# Shaping a minibinder against an eL8-family protein from Sulfoacidibacillus

The target is a Sulfoacidibacillus protein containing a ribosomal protein eL8/eL30/eS12/Gadd45 domain. The site combines its helical N-terminal region with a helix further along the chain, and the binder is a 90-residue helical miniprotein.

Target sequence: MNICSVWWKRVSKTTDLLGLLGLAARARALVSGDDVCLSHIRAATARYVLIAQDAGANGAKKIRDKCTFYGIPFATVLTRDVLGRAIGKEERTVVAITDEKFSKRIKEVVEQIVGGVDI

Starting binder: SLVDIKVDLLIDFVRKMARRVGMDPSMEEEIVRALERLKEKLLSEPGLSDEEREAKLKEYEERLYPAFQELEKTGDVEEFRRRASEILNN

In silico complex, binder last:
Amino acid sequence: MNICSVWWKRVSKTTDLLGLLGLAARARALVSGDDVCLSHIRAATARYVLIAQDAGANGAKKIRDKCTFYGIPFATVLTRDVLGRAIGKEERTVVAITDEKFSKRIKEVVEQIVGGVDI
Amino acid sequence: SLVDIKVDLLIDFVRKMARRVGMDPSMEEEIVRALERLKEKLLSEPGLSDEEREAKLKEYEERLYPAFQELEKTGDVEEFRRRASEILNN
Repeated sequence: MNICSVWWKRVSKTTDLLGLLGLAARARALVSGDDVCLSHIRAATARYVLIAQDAGANGAKKIRDKCTFYGIPFATVLTRDVLGRAIGKEERTVVAITDEKFSKRIKEVVEQIVGGVDI
Repeated sequence: SLVDIKVDLLIDFVRKMARRVGMDPSMEEEIVRALERLKEKLLSEPGLSDEEREAKLKEYEERLYPAFQELEKTGDVEEFRRRASEILNN
């Protein structure tokens, strides 16, 4: 069957994402926290936004709506605990990538995690 | 360093694979404990950058993947246990 390869690819892609987030954090190529991310979304300096899968429904909707309004691509991935730990912090609901090169690379990996299910 | 998160993802994968192949719970826990020990070893080793710790973990991942593939293919739980234990204890 191909269950192992499907699971392993997801684990591998998730591991790649965690590494990229850590690198971006150390390079100061991302910001985190609801208010800070919203400021960057409104200013169009956020290039890509990640929202934790277990974010509160109202807070997540607010971020998604602002991303849509200002034309900022976004995705829902990882839990708050994992997202925060990936960038060297405690729990984080939202992270905004502000660097173009990092945002393209992170978006590519995230799409392989969330976009591969039925296609 | 993201070693602890990455090892936790490996543990989750081991638990899912164990259910699919019918691995005995005591064997499953033996493998999980070996992964916990690897996590502690990689996090505690002095003189390594975070990048170096993650590179070492990647080497373990690359050695483990063929063992998982063989387990899925054959269902040979005891051979997987032997191979995984050898990898994780070195």

All structures and binding changes here come from computation, not from experiment.

Initially, binder helix 1 runs from the target's Leu18, Val82 and Arg85, past Trp7 and Trp8, to Ile3. Helix 3 adds contacts with Trp8, Ile3 and Cys4. Each round modifies the baseline, the best design so far.

## Round 1: L2Y, D4Y, K16W, E72V

The interaction between the target and the L2Y, D4Y, K16W, E72V variant is predicted to suffer badly, and no reliable pose emerges. The substitutions remove binder Asp4's salt bridge to target Arg85 and Glu72's hydrogen bonding to the target backbone at Ile3 and Cys4. Bulkier residues also face the target's Leu18 and Trp7, so the blame cannot be apportioned.

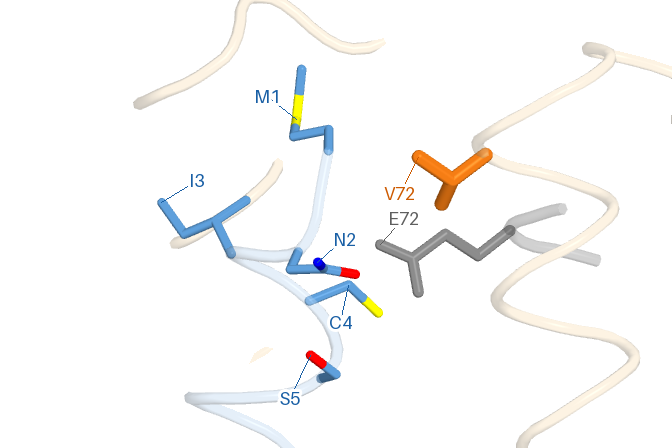
E72V near target Asn2, Ile3 and Cys4, with the old side chain gray, the new one orange and target residues blue. Only one of the repeated predictions is pictured each time, with dashes for its possible hydrogen bonds; some don't hold up in repeat predictions, and the text doesn't count them.

## Round 2: L2P, L9A

L2P with L9A leaves the binder's predicted hold looser than the baseline's, with its placement uncertain. Binder Leu2 had rested on target Leu18 and Ala86, and Leu9 on Thr14. Both replacements are shorter and probably give up nonpolar packing.

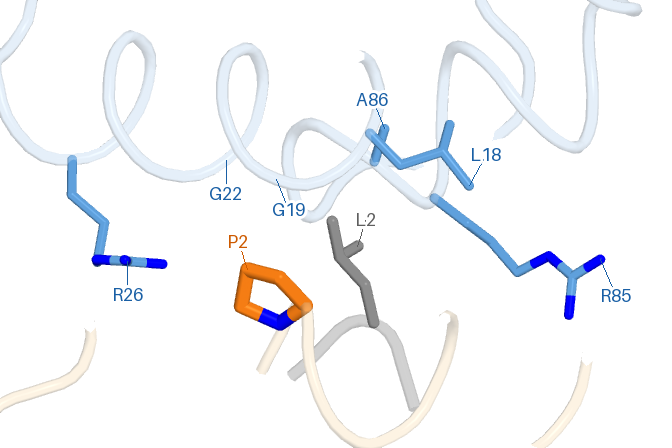
L2P with target Leu18, Arg85 and Ala86.

## Round 3: K16V, R20V

When K16V and R20V are introduced, predicted binding holds steady, and the baseline stays. The valines meet the same target residues as before, Trp7 from position 16 and Ile3 from position 20. These contacts appear to rely on carbon atoms more than positive charge.

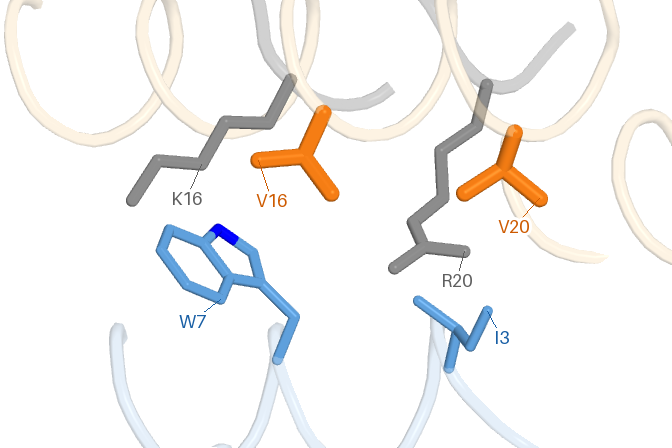
K16V and R20V beside target Ile3 and Trp7.

## Round 4: I5R, L10N

The I5R, L10N variant is expected to interact far more weakly, and its position is unresolved. Binder Ile5 had nestled among target Leu18, Val82 and Arg85, while Leu10 lay against Trp8. Both nonpolar contacts receive polar residues, and the new arginine may also repel Arg85.

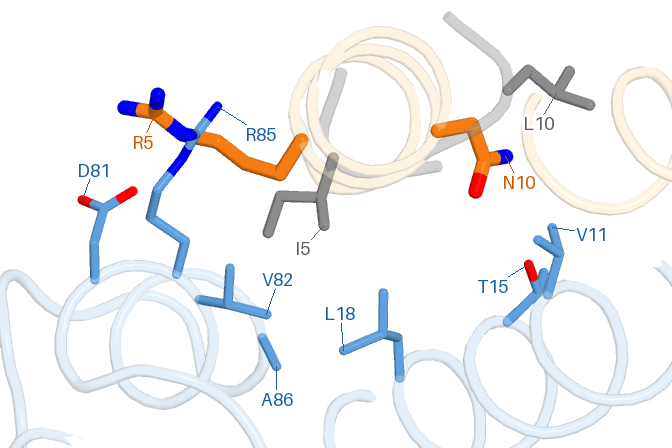
I5R and L10N, laid onto the earlier pose, with target Val11, Leu18, Val82 and Arg85.

## Round 5: D8Q, E61R, F68M

D8Q, E61R and F68M make the modelled hold much tighter, and this becomes the baseline. Binder Arg61 lies against target Trp8, as the glutamate did, and a cation plausibly suits that electron-rich ring better. Position 8 has no stable contact before or after, Met68 gives up Trp8 and only grazes Cys4, and Leu2 picks up target Arg85. Arg61 is a tempting explanation, but its effect is not isolated.

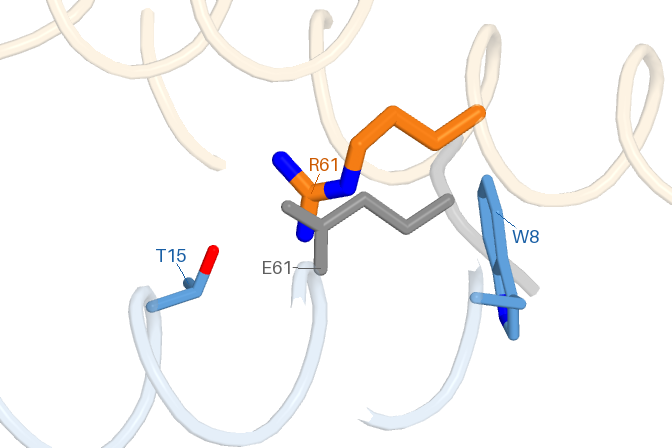
E61R with target Trp8 and Thr15.

## Round 6: D4A, I5K

With D4A and I5K in place, predicted binding declines sharply and no convincing complex forms. Alanine cannot keep the salt bridge to target Arg85, and lysine puts a like charge where Ile5 had touched Val82 and Arg85. As in round 4, a cation at binder position 5 looks ill matched.

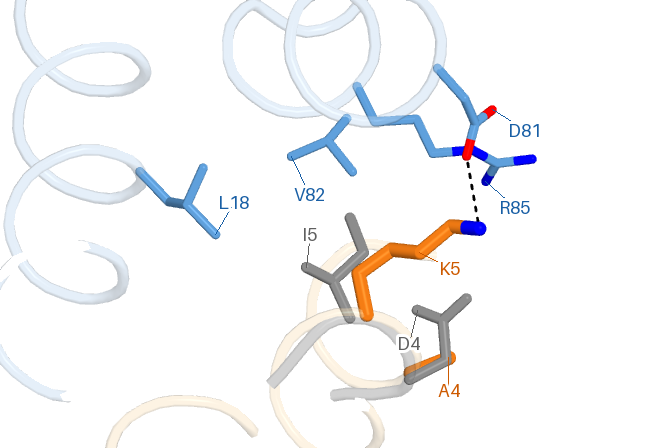
D4A and I5K near target Leu18, Val82 and Arg85.

## Round 7: L10F, F13I

The computed interaction of the L10F, F13I variant is essentially unaffected, so neither substitution is kept. Binder Phe10 leans on target Trp8, which Leu10 only brushed in this baseline. Ile13 retains Trp7 and Trp8 but trades Cys4 for Val11, which Leu9 also reaches. This patch seems to accept more than one arrangement of hydrophobic side chains.

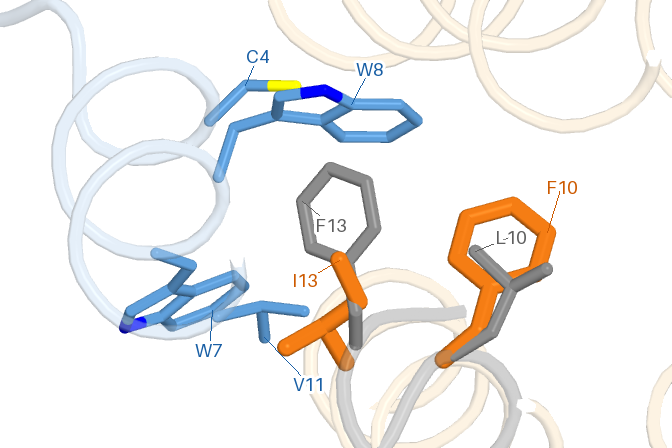
L10F and F13I against target Trp7, Trp8 and Val11.

## Round 8: F13P, R20Q

F13P and R20Q leave the predicted grip far looser. Where Phe13 covered target Cys4, Trp7 and Trp8, proline reaches only Val11, and Gln20 leaves Ile3 to skim Ile119. Binder Lys16 and Met17 lose Trp7 and Cys4 respectively, and new contacts from Leu9, Leu10 and Val14 do not compensate. A mid-helix proline probably distorts helix 1 as well as removing the ring.

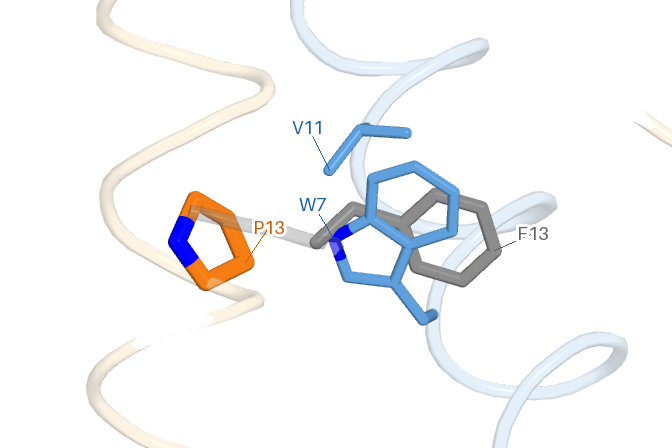
F13P with target Trp7 and Val11, the old binder laid onto the new pose.

## Round 9: L10R, Y65M, Q69M, E72D

When L10R, Y65M, Q69M and E72D go in, expected binding falls steeply, without a trustworthy pose. Binder Leu10 and Gln69 had only light contacts, but Tyr65 lay across target Cys4 and Trp8, and Glu72 hydrogen-bonded to the backbone of Ile3 and Cys4. Aspartate keeps the charge but may be too short to reach.

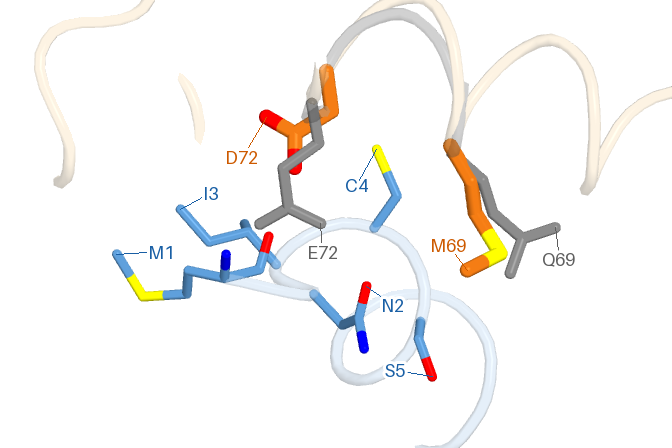
E72D and Q69M near target Asn2, Ile3 and Cys4.

## Round 10: K6D, Y65F, E72G

The K6D, Y65F, E72G variant's predicted interaction suffers heavily, and it finds no definite placement. Aspartate shortens and reverses the charge of the binder side chain lying on target Thr15, while Y65F removes a hydroxyl near Cys4 and Trp8. Glycine eliminates the carboxylate that engaged the target backbone and may destabilize helix 3.

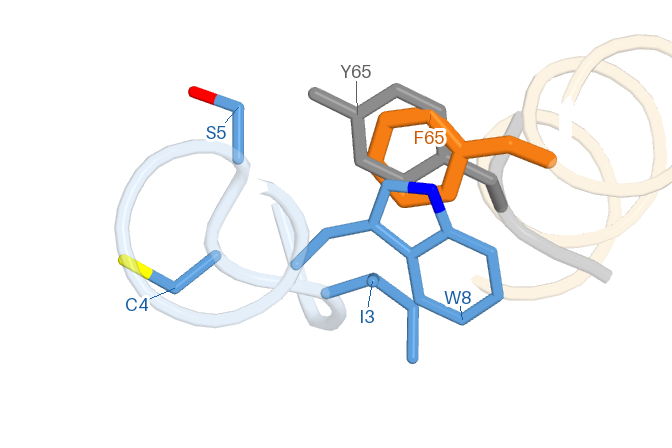
Y65F with target Cys4, Ser5 and Trp8.

## Round 11: I5L, M68F

I5L and M68F tighten the computed hold, and both enter the baseline. Binder Leu5 adds target Leu18 to the Val82 and Arg85 contacts, and the restored Phe68 regains Trp8. Leu9 gains Thr15, while Leu2 loses Arg85 and Phe13 loses Cys4. Either substitution could help through better nonpolar packing, and the result suggests that Met68 was not the source of round 5's gain.

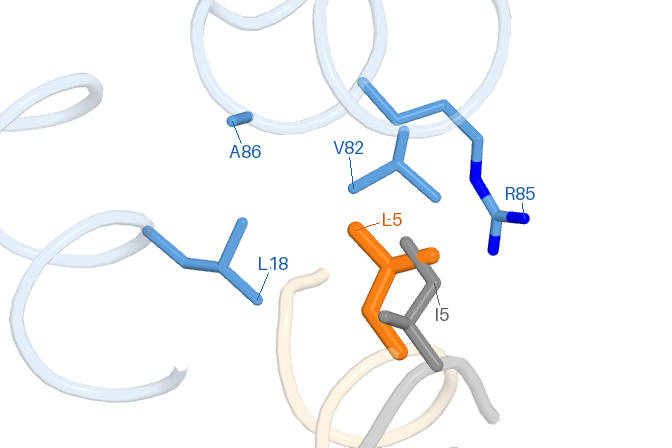
I5L among target Leu18, Val82, Arg85 and Ala86.

## Round 12: L5V, F13Y, R61L, Y65Q

On introducing L5V, F13Y, R61L and Y65Q, predicted binding drops markedly and the pose becomes unreliable. Valine offers less reach toward target Leu18. The other substitutions all border target Trp8, adding a hydroxyl, removing a cation and removing an aromatic ring, respectively. Any of these could upset the fit.

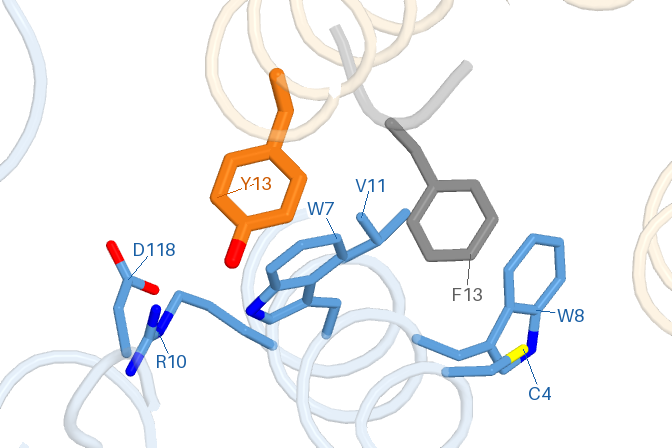
F13Y, laid onto the earlier pose, with target Trp7, Trp8 and Val11.

## Round 13: K6E, F13M, E51R, R61A

The K6E, F13M, E51R, R61A variant is modelled to interact much more poorly, with no dependable pose. Binder Glu51 had only grazed target Arg26, though arginine there could repel it. Alanine strips away Arg61's contact with Trp8, flexible methionine replaces the ring against Trp7, Trp8 and Val11, and an acid again faces Thr15.

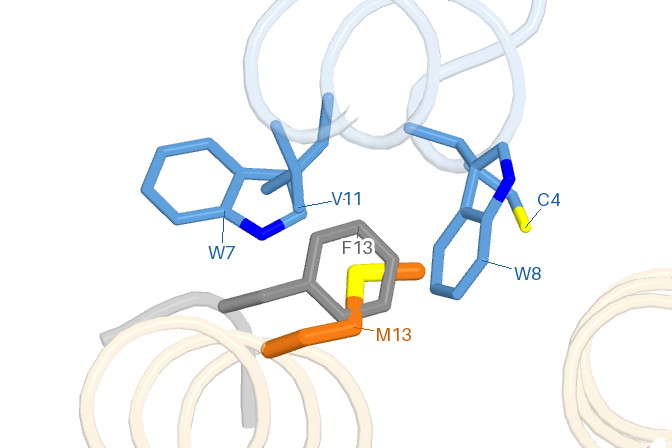
F13M beside target Trp7, Trp8 and Val11.

## Round 14: V14A, R20H, K39R, Q69S

V14A, R20H, K39R and Q69S leave the predicted hold tighter, and all are carried forward. Binder His20 keeps the arginine's contacts with target Ile3 and Trp7, Ser69 only brushes Asn2 and Cys4, and positions 14 and 39 have no stable target contact. Arg61 gains a hydrogen bond to target Ser12, while Leu9 loses Thr15 and Phe68 loses Trp8. That bond may help, but the substituted residues' own contacts do not explain the gain.

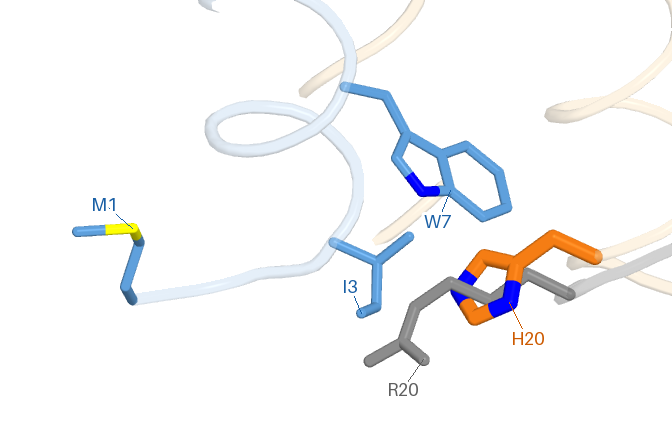
R20H with target Ile3 and Trp7.

## Round 15: M17H, Y65F

When M17H and Y65F are added, computed binding declines greatly. Binder Phe65 retains target Cys4, Ser5 and Trp8, whereas His17 swaps Cys4 for Ile3 and hydrogen-bonds to Trp7. Although Leu10 gains Val11, Phe13 loses Trp8, Lys16 loses Trp7 and His20 loses Ile3. The new hydrogen bond seems a poor trade for this packing along helix 1.

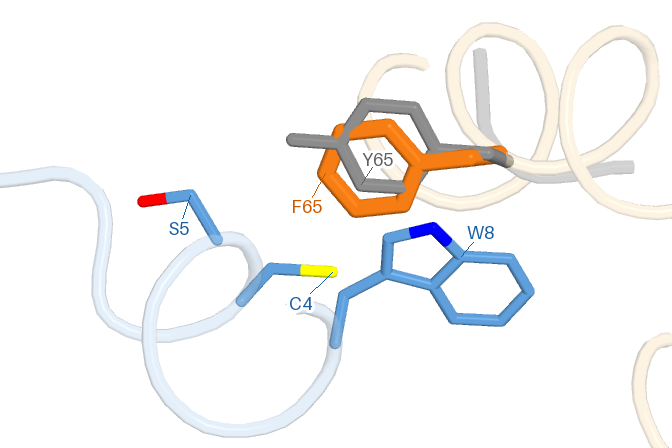
Y65F against target Cys4, Ser5 and Trp8.

## Round 16: D4W, L9N, M17L

The predicted interaction of the D4W, L9N, M17L variant suffers severely. Binder Trp4 touches target Arg85 but cannot form a salt bridge. Asn9 only skims the area around Thr14, and Leu17 scarcely reaches Cys4 and Trp7, where methionine sat snugly. Phe68's return to Trp8 apparently cannot offset these losses.

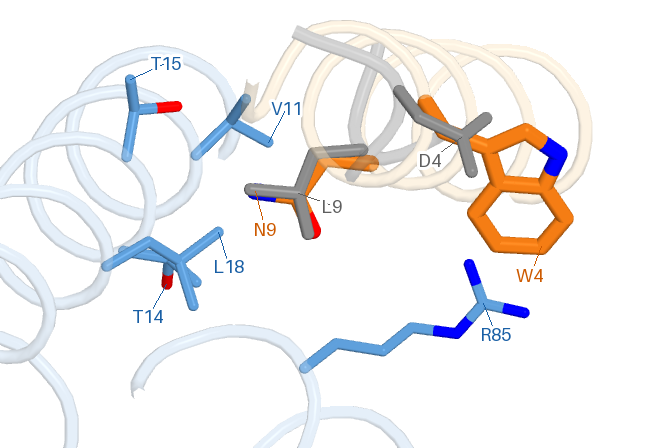
D4W and L9N with target Thr14, Thr15 and Arg85.

## Round 17: L9Y, L10M, Y65F

L9Y, L10M and Y65F leave the expected hold about as it was, and the baseline stands. The pose shifts, however: binder Tyr9 adds target Val11 to Thr14, Met10 moves from Trp8 to Thr15, and Phe65 keeps Trp8 but exchanges Cys4 and Ser5 for Val11 and Ser12. New contacts, including a hydrogen bond from Lys6 to the Thr15 backbone, seem to balance packing lost at Lys16, His20 and Arg61. Tyr65's hydroxyl thus appears dispensable, at least in this arrangement.

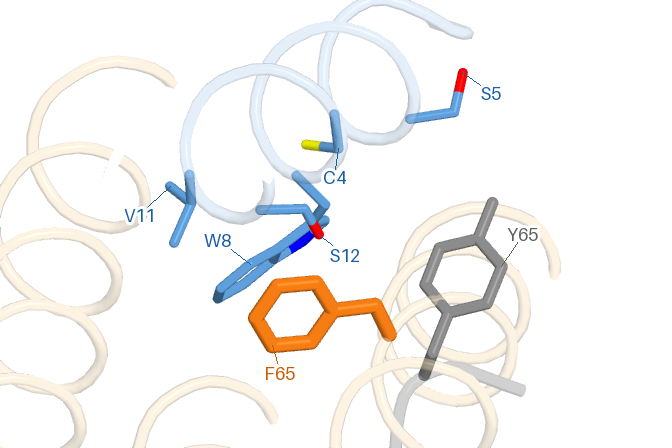
Y65F with target Trp8, Val11 and Ser12.

## Round 18: L2Y, F68M, S69D, E72D

With L2Y, F68M, S69D and E72D, predicted binding falls a long way and no credible pose remains. Binder positions 68 and 69 were only lightly engaged, near target Cys4. Tyrosine crowding target Leu18, or aspartate falling short of the Ile3 and Cys4 backbone, seems a likelier cause.

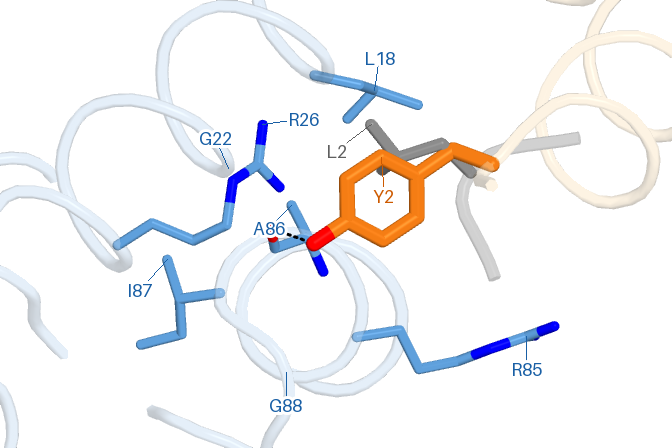
L2Y near target Leu18, Arg85 and Ala86.

## What the target wants

The best design comes from round 14, with a confidently modelled interface and far better predicted binding than the start. It carries I5L, D8Q, V14A, R20H, K39R, E61R and Q69S.

Final binder: SLVDLKVQLLIDFARKMARHVGMDPSMEEEIVRALERLREKLLSEPGLSDEEREAKLKEYRERLYPAFSELEKTGDVEEFRRRASEILNN

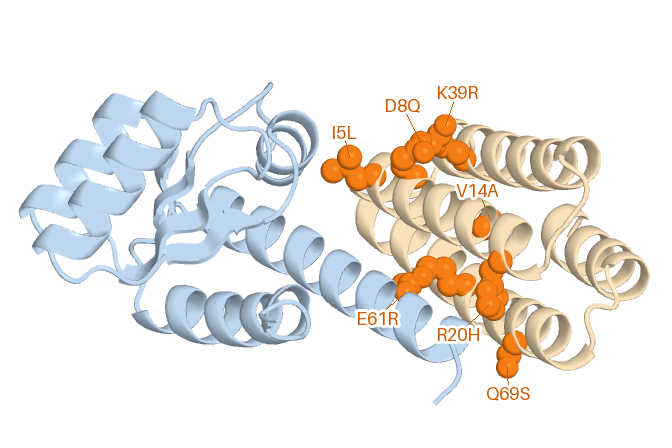
The final complex, with the target pale blue, the binder pale orange and side chains that differ from the start as orange spheres.

Because substitutions always came in groups, preferences at individual positions are inferences. The predictions favor a largely hydrophobic face on binder helix 1: leucines at 2 and 5 against target Leu18, a sizeable residue such as leucine or tyrosine at 9 against Thr14, nonpolar side chains at 10 and 13 around Trp8, and methionine at 17 against Cys4 and Trp7. Lys6 belongs over Thr15, while positions 16 and 20 are more permissive. On helix 3, they favor arginine at 61 and an aromatic ring at 65, both against target Trp8.

Binder acids anchor the ends, Asp4 pairing with target Arg85 and Glu72 engaging the backbone of Ile3 and Cys4. Every variant that replaces either is predicted to bind far more weakly. The predictions also argue against positive charge at 5, acids at 6, strongly polar residues at 9 or 10, and proline within helix 1.